Shaping a nanobody against the helical face of Csm2

The nanobody covered a largely helical surface of Csm2, a CRISPR system protein from Clostridia, where acidic and basic side chains lay beside aromatic and aliphatic ones. All structures and changes in binding described here were predicted by a computational model, and none was measured.

The target sequence was: MPNVNIRALKNEILKEVKTAINPDKDKDGKVFSEVAKKTGHLLKESNVTVTQLRKVFTEVKRLSPEDENYKYKLKLLKAKMAYTSGRFPKLKDFQDIVDEALPIAEQNEKTLERFKDFFEAVVAYHKFFGGRE

The starting nanobody was: QVQLVESGGGLVQAGGSLRLSCAASGRTFGILRMAWFRRAPGKEREFVAAIRWFLGDTYYTDSVKGRFTISRDHAKNTVSLQMNSLRPEDTAVYYCAASLVPGPGAEAYGSWGQGTRVTVSA

Structure prediction before any mutation:
């Protein structure tokens, strides 16, 4: 029975996450859906809990394209990810995935909204694969 | 298949308040957003408000900002719309909708309720 290879799964995600966050390159959301599913699966297999994900989601919720400072708040999210993964090493792979997405997320309103959709979808798939509270 | 059932519509005088509720059932695990749309007599259906299911951030059309509040209850699988300071032009059939795909536009909402009628009298 094949086991989940977390490193291989992470590499697949990293190859495509920039496309997944870019609505102009992924207009029908096919890449978005595949990458979000893989990320939720990776988080489940890494034993990340919903409670640990919620520590990040408050910062993501506050991002809004109508906020003149949202690009600065994205930089603060980068720092928050680093602090959180330092305390919870099981979040390191997720930090790396988010770090890859951030340069795309900050480009405009459409990429920021897709980035927030990504976090939403990752939570949904984490639960789908049986992620714990 | 996501099933959506609205409730809470009715007749109310201008300046009054009304609370709509929408219960989601079926295969709800992948809902990204829930929203309210409305169709006024002789008009096309228009967006009113949306909420991301887990993140909880909200979006409103300009004509309802400050008067309407969307909220969700994960335990009950419901989304609600609190409508305050109602005006006759808010008269419409209000539809609950759910989206399982990215994007804010109406085309992303693949599941719809049958609607609940709201009438605001002068």
């Amino acid at each position: 029975m094949p086991n989940v290879n977390i490193r291989a799964l992470k590499n697949e995600i990293l190859k495509e996450v920039k496309t997944a966050i870019n609505p102009d390159k992924d207009k029908d959301g096919k890449v978005f859906s595949e990458v979000a599913k893989k990320t939720g699966h990776l988080l489940k297999e890494s034993n990340v809990t919903v409670t640990q994900l919620r520590k990040v989601f408050t910062e993501v919720k506050r991002l809004s394209p109508e906020d003149e400072n949202y690009k600065y708040k994205l930089k603060l999210l980068k720092a928050k990810m680093a602090y959180t993964s330092g305390r919870f090493p099981k979040l390191k792979d997720f930090q790396d995935i988010v770090d890859e997405a951030l340069p795309i997320a900050e480009q405009n309103e459409k990429t920021l909204e897709r980035f927030k959709d990504f976090f939403e979808a990752v939570v949904a798939y984490h639960k789908f694969f049986g992620g714990r509270e | 298949q996501v099933q959506l059932v609205e409730s809470g519509g009715g007749l109310v005088q201008a300046g009054g308040s009304l609370r709509l509720s929408c219960a989601a059932s079926g295969r709800t695990f992948g809902i990204l957003r829930m929203a309210w749309f409305r169709r006024a007599p002789g008009k096309e259906r228009e967006f009113v408000a949306a909420i991301r299911w887990f993140l909880g951030d909200t979006y409103y059309t300009d004509s309802v900002k400050g008067r309407f509040t969307i909220s969700r209850d994960h335990a009950k699988n419901t989304v609600s719309l609190q409508m305050n300071s109602l005006r006759p032009e808010d008269t419409a059939v209000y539809y609950c909708a759910a989206s399982l795909v990215p994007g804010p536009g109406a085309e992303a909402y693949g599941s719809w309720g049958q609607g609940t009628r709201v009438t605001v009298s002068a």

Residues were numbered sequentially along each chain, without an antibody numbering scheme. Each mutant was made from the working design, meaning the best so far, and compared with it.

Mutating leucine 32 to serine in the binder's CDR1 lowered computed binding. Leucine had rested against target Glu120 and Ala121, whereas the small, polar serine only grazed Glu120. The nanobody also shifted, and its Pro102 lost contact with target Phe32 and Arg114, suggesting that leucine helped seat the neighbouring loop. Leucine was retained.

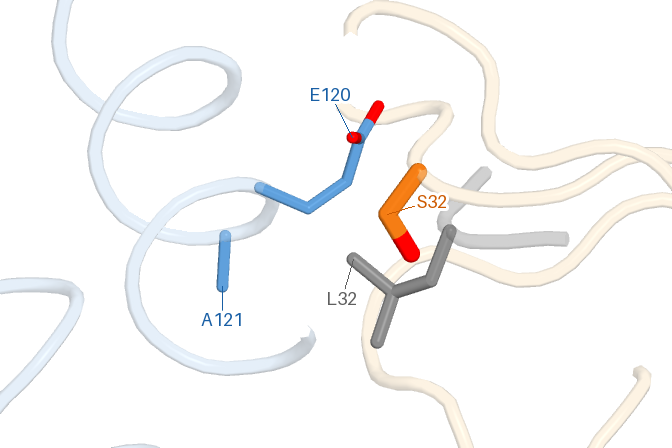
Leucine 32 to serine beside target Glu120 and Ala121, with the old side chain gray, the new one orange and target residues blue. Here and below, any dashes link polar atoms that lie close in one sampled model; the text counts only contacts that most of the models share.

A mutant combining arginine 33 to isoleucine, arginine 52 to tyrosine and proline 102 to histidine ranked far worse and was discarded. Both arginines had formed salt bridges with target Glu113 and Asp117, and the proline had lain against Phe32, Arg114 and Asp117. The mutant could not be placed reliably on the target. Lost charge pairing was a plausible cause, although the three mutations could not be separated here.

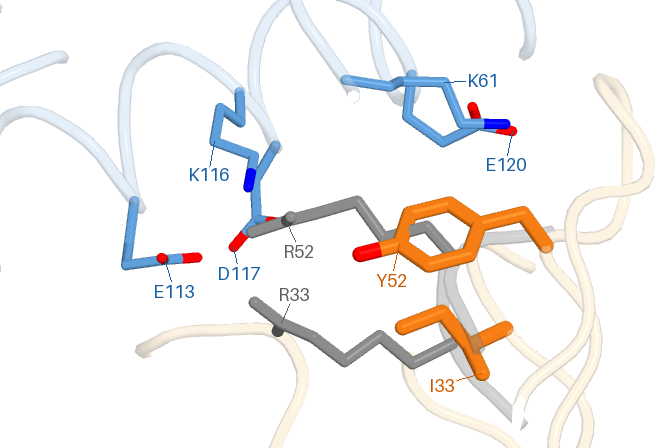
Arginine 52 to tyrosine and arginine 33 to isoleucine, with target Glu113, Lys116, Asp117 and Glu120.

Changing proline 102 to leucine in CDR3 gave a lower rank. Leucine met target Tyr125 instead of the proline's partners, and the nanobody moved, bringing its Val101 against target Ser33 and Ala121. These gains apparently did not repay the loss around Phe32, Arg114 and Asp117, and proline stayed.

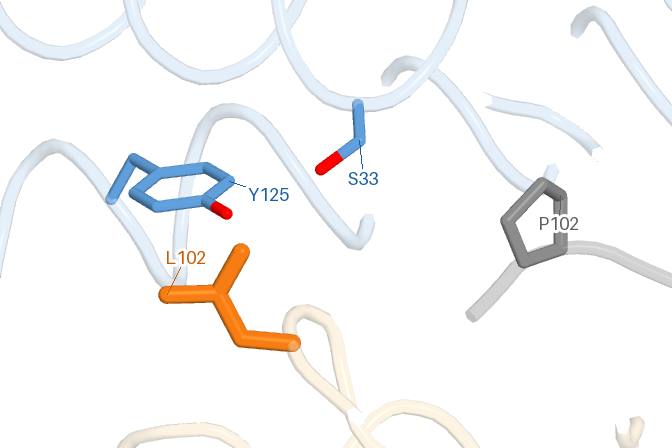
Proline 102 to leucine near target Ser33 and Tyr125, with the old binder laid onto the new pose.

On its own, arginine 52 to tyrosine was predicted to diminish binding greatly. Besides forming its salt bridges, this CDR2 arginine had hydrogen-bonded to the backbone of target Glu113 and leaned on Lys116. A neutral ring could not supply the same charge, which probably explained why no dependable pose emerged. The mutation was dropped.

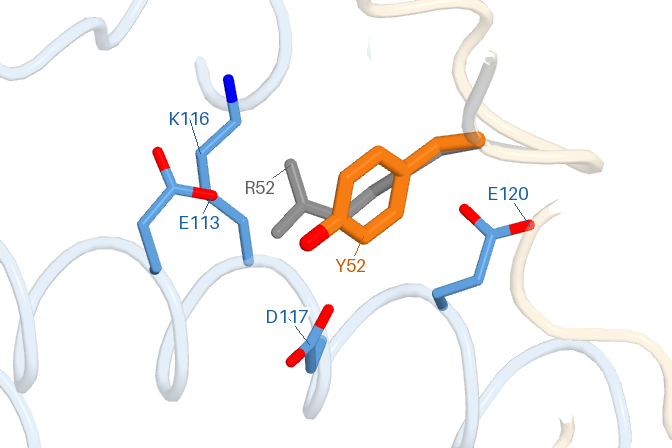
Arginine 52 to tyrosine, laid onto the earlier pose, with target Glu113, Lys116, Asp117 and Glu120.

The tryptophan 53 to arginine mutant outperformed the working design in silico and replaced it. Both residues made a backbone hydrogen bond to target Glu120, so the contacts did not explain the gain. Extra positive charge near an acidic stretch of helix may have helped.

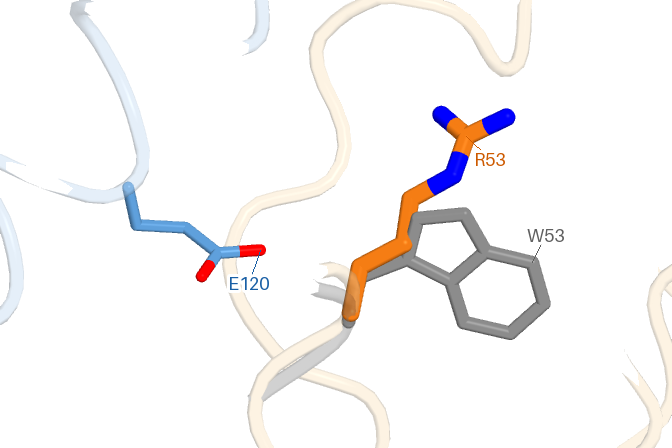
Tryptophan 53 to arginine beside target Glu120.

With arginine 52 to phenylalanine, computed binding fell steeply, and arginine was kept. As with tyrosine, the model found no convincing arrangement of the complex. The two results suggested that an aromatic ring, with or without a hydroxyl, could not replace the salt bridges to target Glu113 and Asp117.

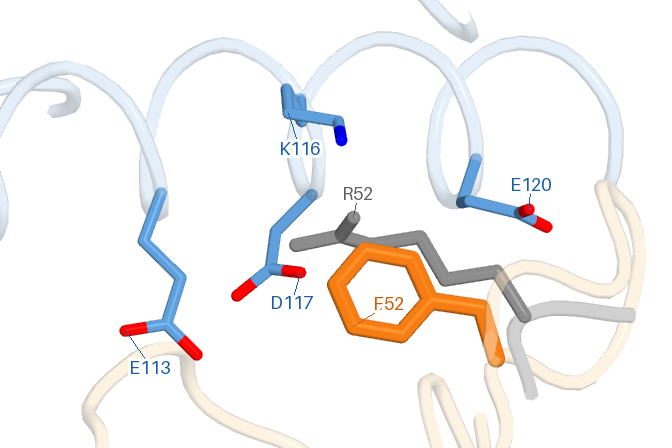
Arginine 52 to phenylalanine, with target Glu113, Lys116, Asp117 and Glu120.

Proline 102 to phenylalanine, together with glutamate 107 to leucine, ranked higher, and both CDR3 mutations were carried forward. Phe102 only brushed target Ser33 and Tyr125, but Leu107 took over the proline's former site on Phe32, Arg114 and Asp117, whereas the glutamate had made no lasting contact. Binder Leu55 also gained contacts with target Lys61 and Glu120. Keeping the Phe32 patch covered may have distinguished this mutant from the one with leucine at 102, though neither mutation was tested alone.

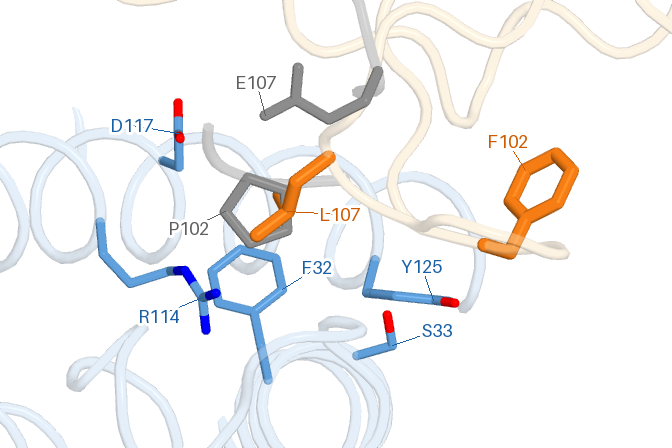
Proline 102 to phenylalanine and glutamate 107 to leucine, with the old binder laid onto the new pose, near target Phe32, Ser33, Arg114, Asp117 and Tyr125.

Mutating glycine 105 to lysine left the rank essentially unchanged. The glycine had only skimmed target Asp28, and lysine found no stable partner despite its complementary charge. Binder Leu55 lost its contact with target Lys61 at no evident cost, and the mutation was not adopted.

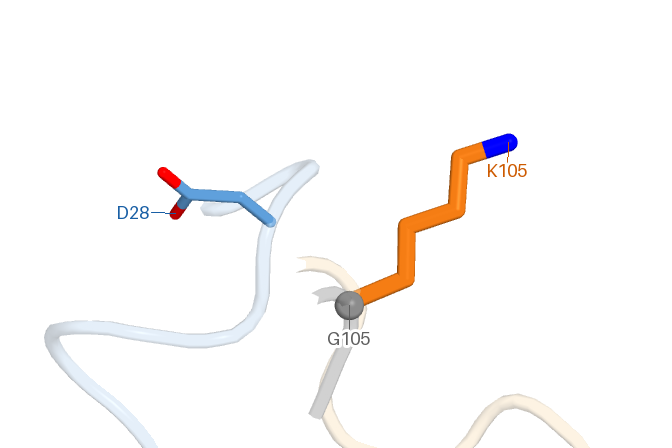
Glycine 105 to lysine near target Asp28.

The combination of phenylalanine 54 to leucine, glycine 105 to asparagine and alanine 106 to tryptophan was predicted to boost binding and became the working design. In CDR2, Leu54 kept the backbone hydrogen bond to target Glu120 and the packing against Glu120 and Val123, while exchanging Ala124 and Lys127 for Phe57. Asn105 had no consistent partner. Where alanine had touched only target Gly29, Trp106 spread across Gly29, Phe32, Arg114 and Asp117 and hydrogen-bonded to Ser33 and the Gly29 backbone. A broad ring system seemed well suited to this partly polar patch, but the gain belonged to the three mutations jointly.

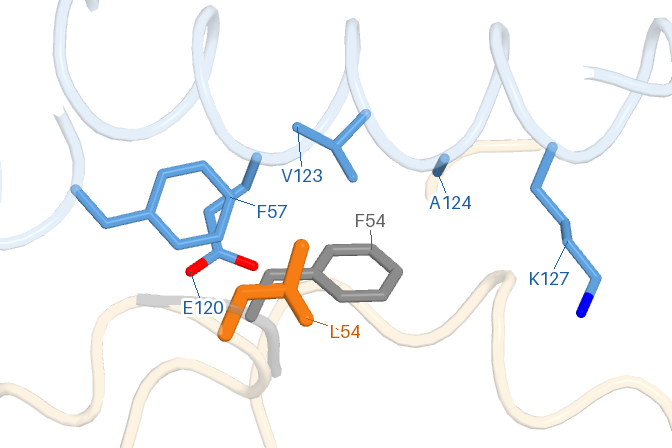
Phenylalanine 54 to leucine, with target Phe57, Glu120, Val123, Ala124 and Lys127.

Computed binding held about level when valine 101 to leucine was paired with leucine 107 to isoleucine. Leu101 kept target Ala121 but lost the valine's contacts with Ala124 and Tyr125. Position 107, which by then lay against target Asp28, made that contact with either side chain. These conservative CDR3 mutations appeared to be tolerated together, but were not kept.

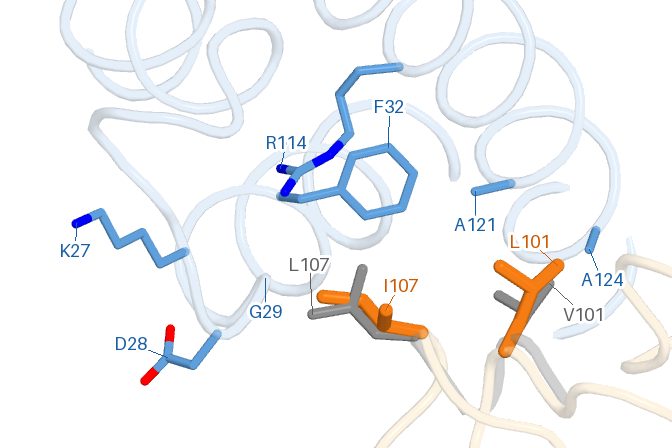
Valine 101 to leucine and leucine 107 to isoleucine, with target residues including Asp28, Phe32, Ala121 and Ala124.

A mutant carrying leucine 32 to histidine, arginine 33 to asparagine and tryptophan 106 to serine underperformed badly in silico and was set aside. His32 lost the leucine's packing against target Asp117 and Glu120, Asn33 could not maintain the salt bridge to Asp117, and Ser106 held none of the tryptophan's contacts. The pose also shifted. All three original residues had converged on Asp117, so the penalty could not be assigned to any one mutation.

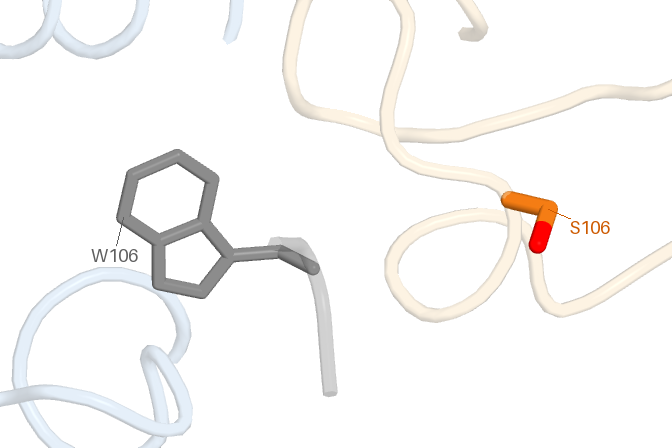
Tryptophan 106 to serine, with the old binder laid onto the new pose and no target residue near enough to be drawn.

Changing leucine 54 to tyrosine sent computed binding sharply down, and leucine remained. Tyrosine preserved the backbone hydrogen bond to target Glu120 but lay as the original phenylalanine had, reaching Ala124 and Lys127 and missing Phe57. This single mutation suggested that a branched aliphatic side chain fitted beside target Phe57 better than a long aromatic one.

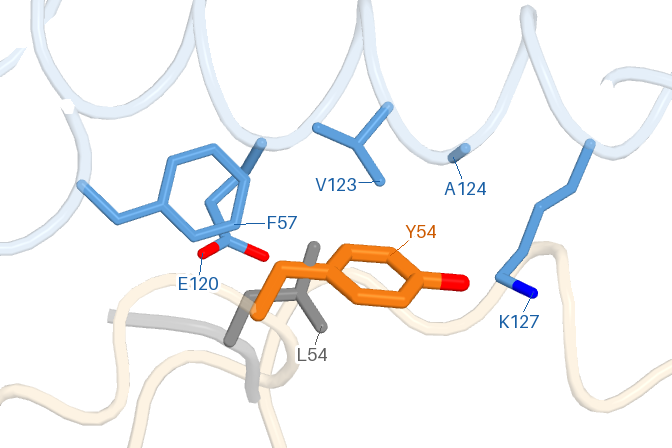
Leucine 54 to tyrosine, with target Phe57, Glu120, Val123, Ala124 and Lys127.

The arginine 33 to histidine mutant ranked far lower and was rejected. Arginine had formed a salt bridge with target Asp117, and without it the nanobody could not be positioned with confidence. Histidine, being shorter and mostly uncharged at neutral pH, probably lacked both the reach and the charge for this site.

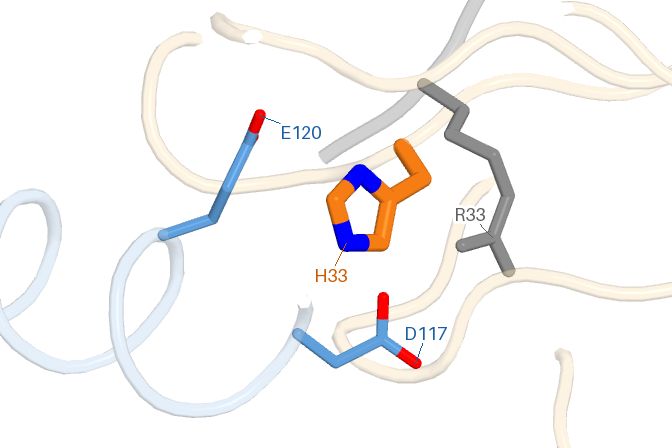
Arginine 33 to histidine near target Asp117 and Glu120.

Reverting leucine 54 to phenylalanine and phenylalanine 102 to proline greatly diminished predicted binding, so neither reversion was kept. Phe54 again gave up target Phe57 for Ala124 and Lys127. Phe102 had by then settled against target Ala124, Tyr125 and Phe128, whereas proline made only glancing contact with Ser33. Either loss could have contributed, and the first agreed with the result for tyrosine at 54.

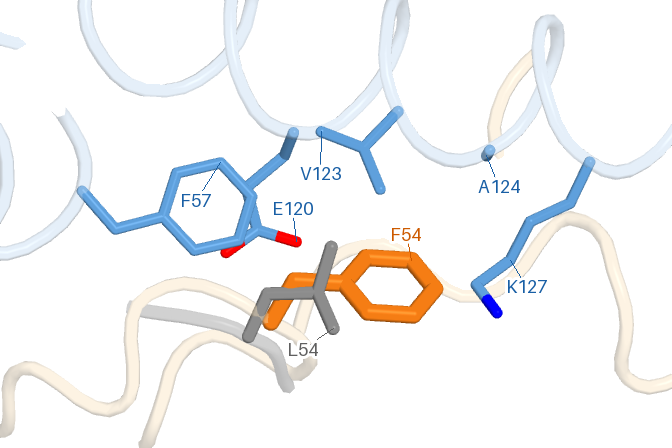
Leucine 54 to phenylalanine, with target Phe57, Glu120, Val123, Ala124 and Lys127.

Leucine 55 to tyrosine, combined with tryptophan 106 to isoleucine, ranked much worse and was not taken further. Tyr55 gained a hydrogen bond to the backbone of target Lys116, but lost the leucine's contact with Phe57 and its backbone hydrogen bond to Glu120. Ile106 touched only target Phe32 and Ser33, without the tryptophan's hydrogen bonds. Both CDR2 and CDR3 therefore seemed less well seated.

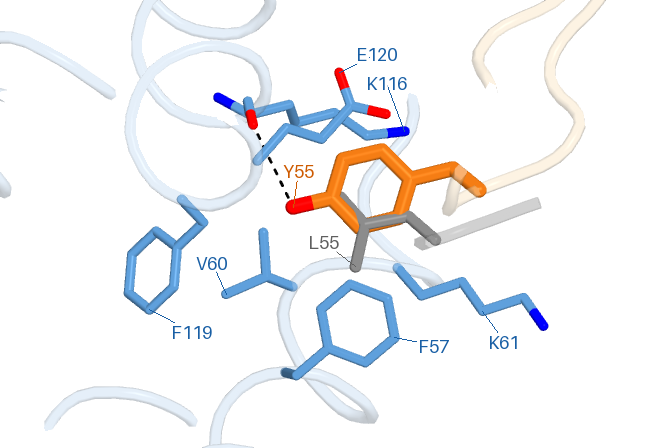
Leucine 55 to tyrosine in the double mutant, with target Phe57, Val60, Lys61, Lys116, Phe119 and Glu120.

Introduced alone, leucine 55 to tyrosine underperformed by a wide margin in silico. Here tyrosine retained most of the leucine's contacts, including target Phe57 and Val60, but lost Lys116, and contacts elsewhere were rearranged. These modest differences did not fully explain so large a penalty, although the ring may have been too bulky for the site. The result also meant that the preceding loss could not be attributed specifically to isoleucine at 106.

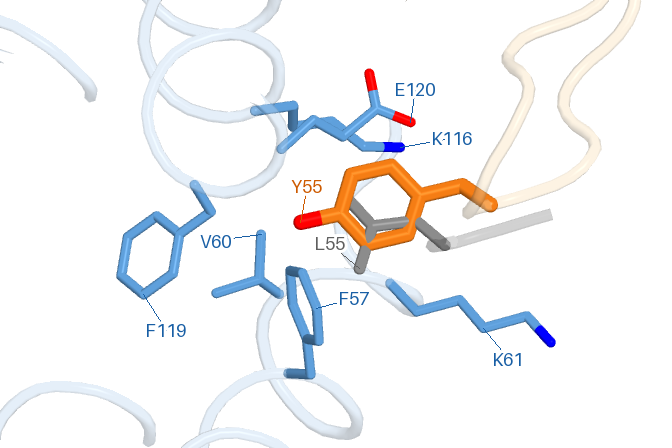
Leucine 55 to tyrosine alone, with target Phe57, Val60, Lys61, Lys116, Phe119 and Glu120.

The best design overall carried tryptophan 53 to arginine, phenylalanine 54 to leucine, proline 102 to phenylalanine, glycine 105 to asparagine, alanine 106 to tryptophan and glutamate 107 to leucine. It ranked far better than the starting nanobody, and its interface was predicted with confidence.

Its sequence was: QVQLVESGGGLVQAGGSLRLSCAASGRTFGILRMAWFRRAPGKEREFVAAIRRLLGDTYYTDSVKGRFTISRDHAKNTVSLQMNSLRPEDTAVYYCAASLVFGPNWLAYGSWGQGTRVTVSA

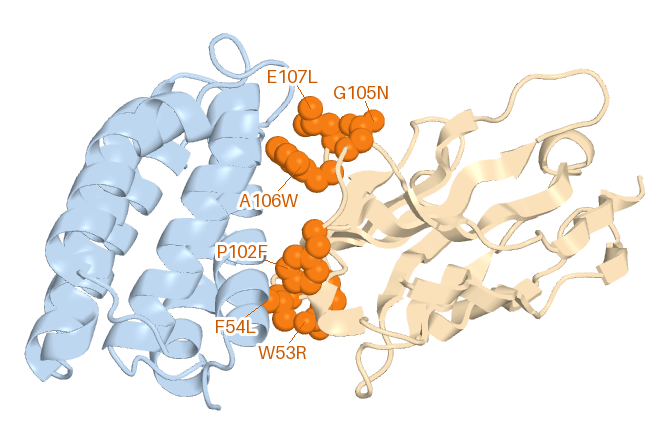
The final complex, with the target pale blue, the binder pale orange and side chains differing from the start as orange spheres.

Taken together, the predictions favored a binder with arginines at 33 and 52 facing the target's acidic Glu113 and Asp117, and leucines at 54 and 55 against the hydrophobic surface around Phe57, with their backbone bonded to Glu120. They also preferred leucine to serine at 32 and arginine to tryptophan at 53. In CDR3 they favored tryptophan at 106 over target Phe32, and phenylalanine at 102 against Tyr125 and Phe128, although both preferences rested on combined mutations. Positions 101, 105 and 107 appeared more permissive. The changes to avoid were replacing either salt-bridging arginine with a neutral residue, placing aromatic rings at 54 or 55, and uncovering the target's Phe32 patch.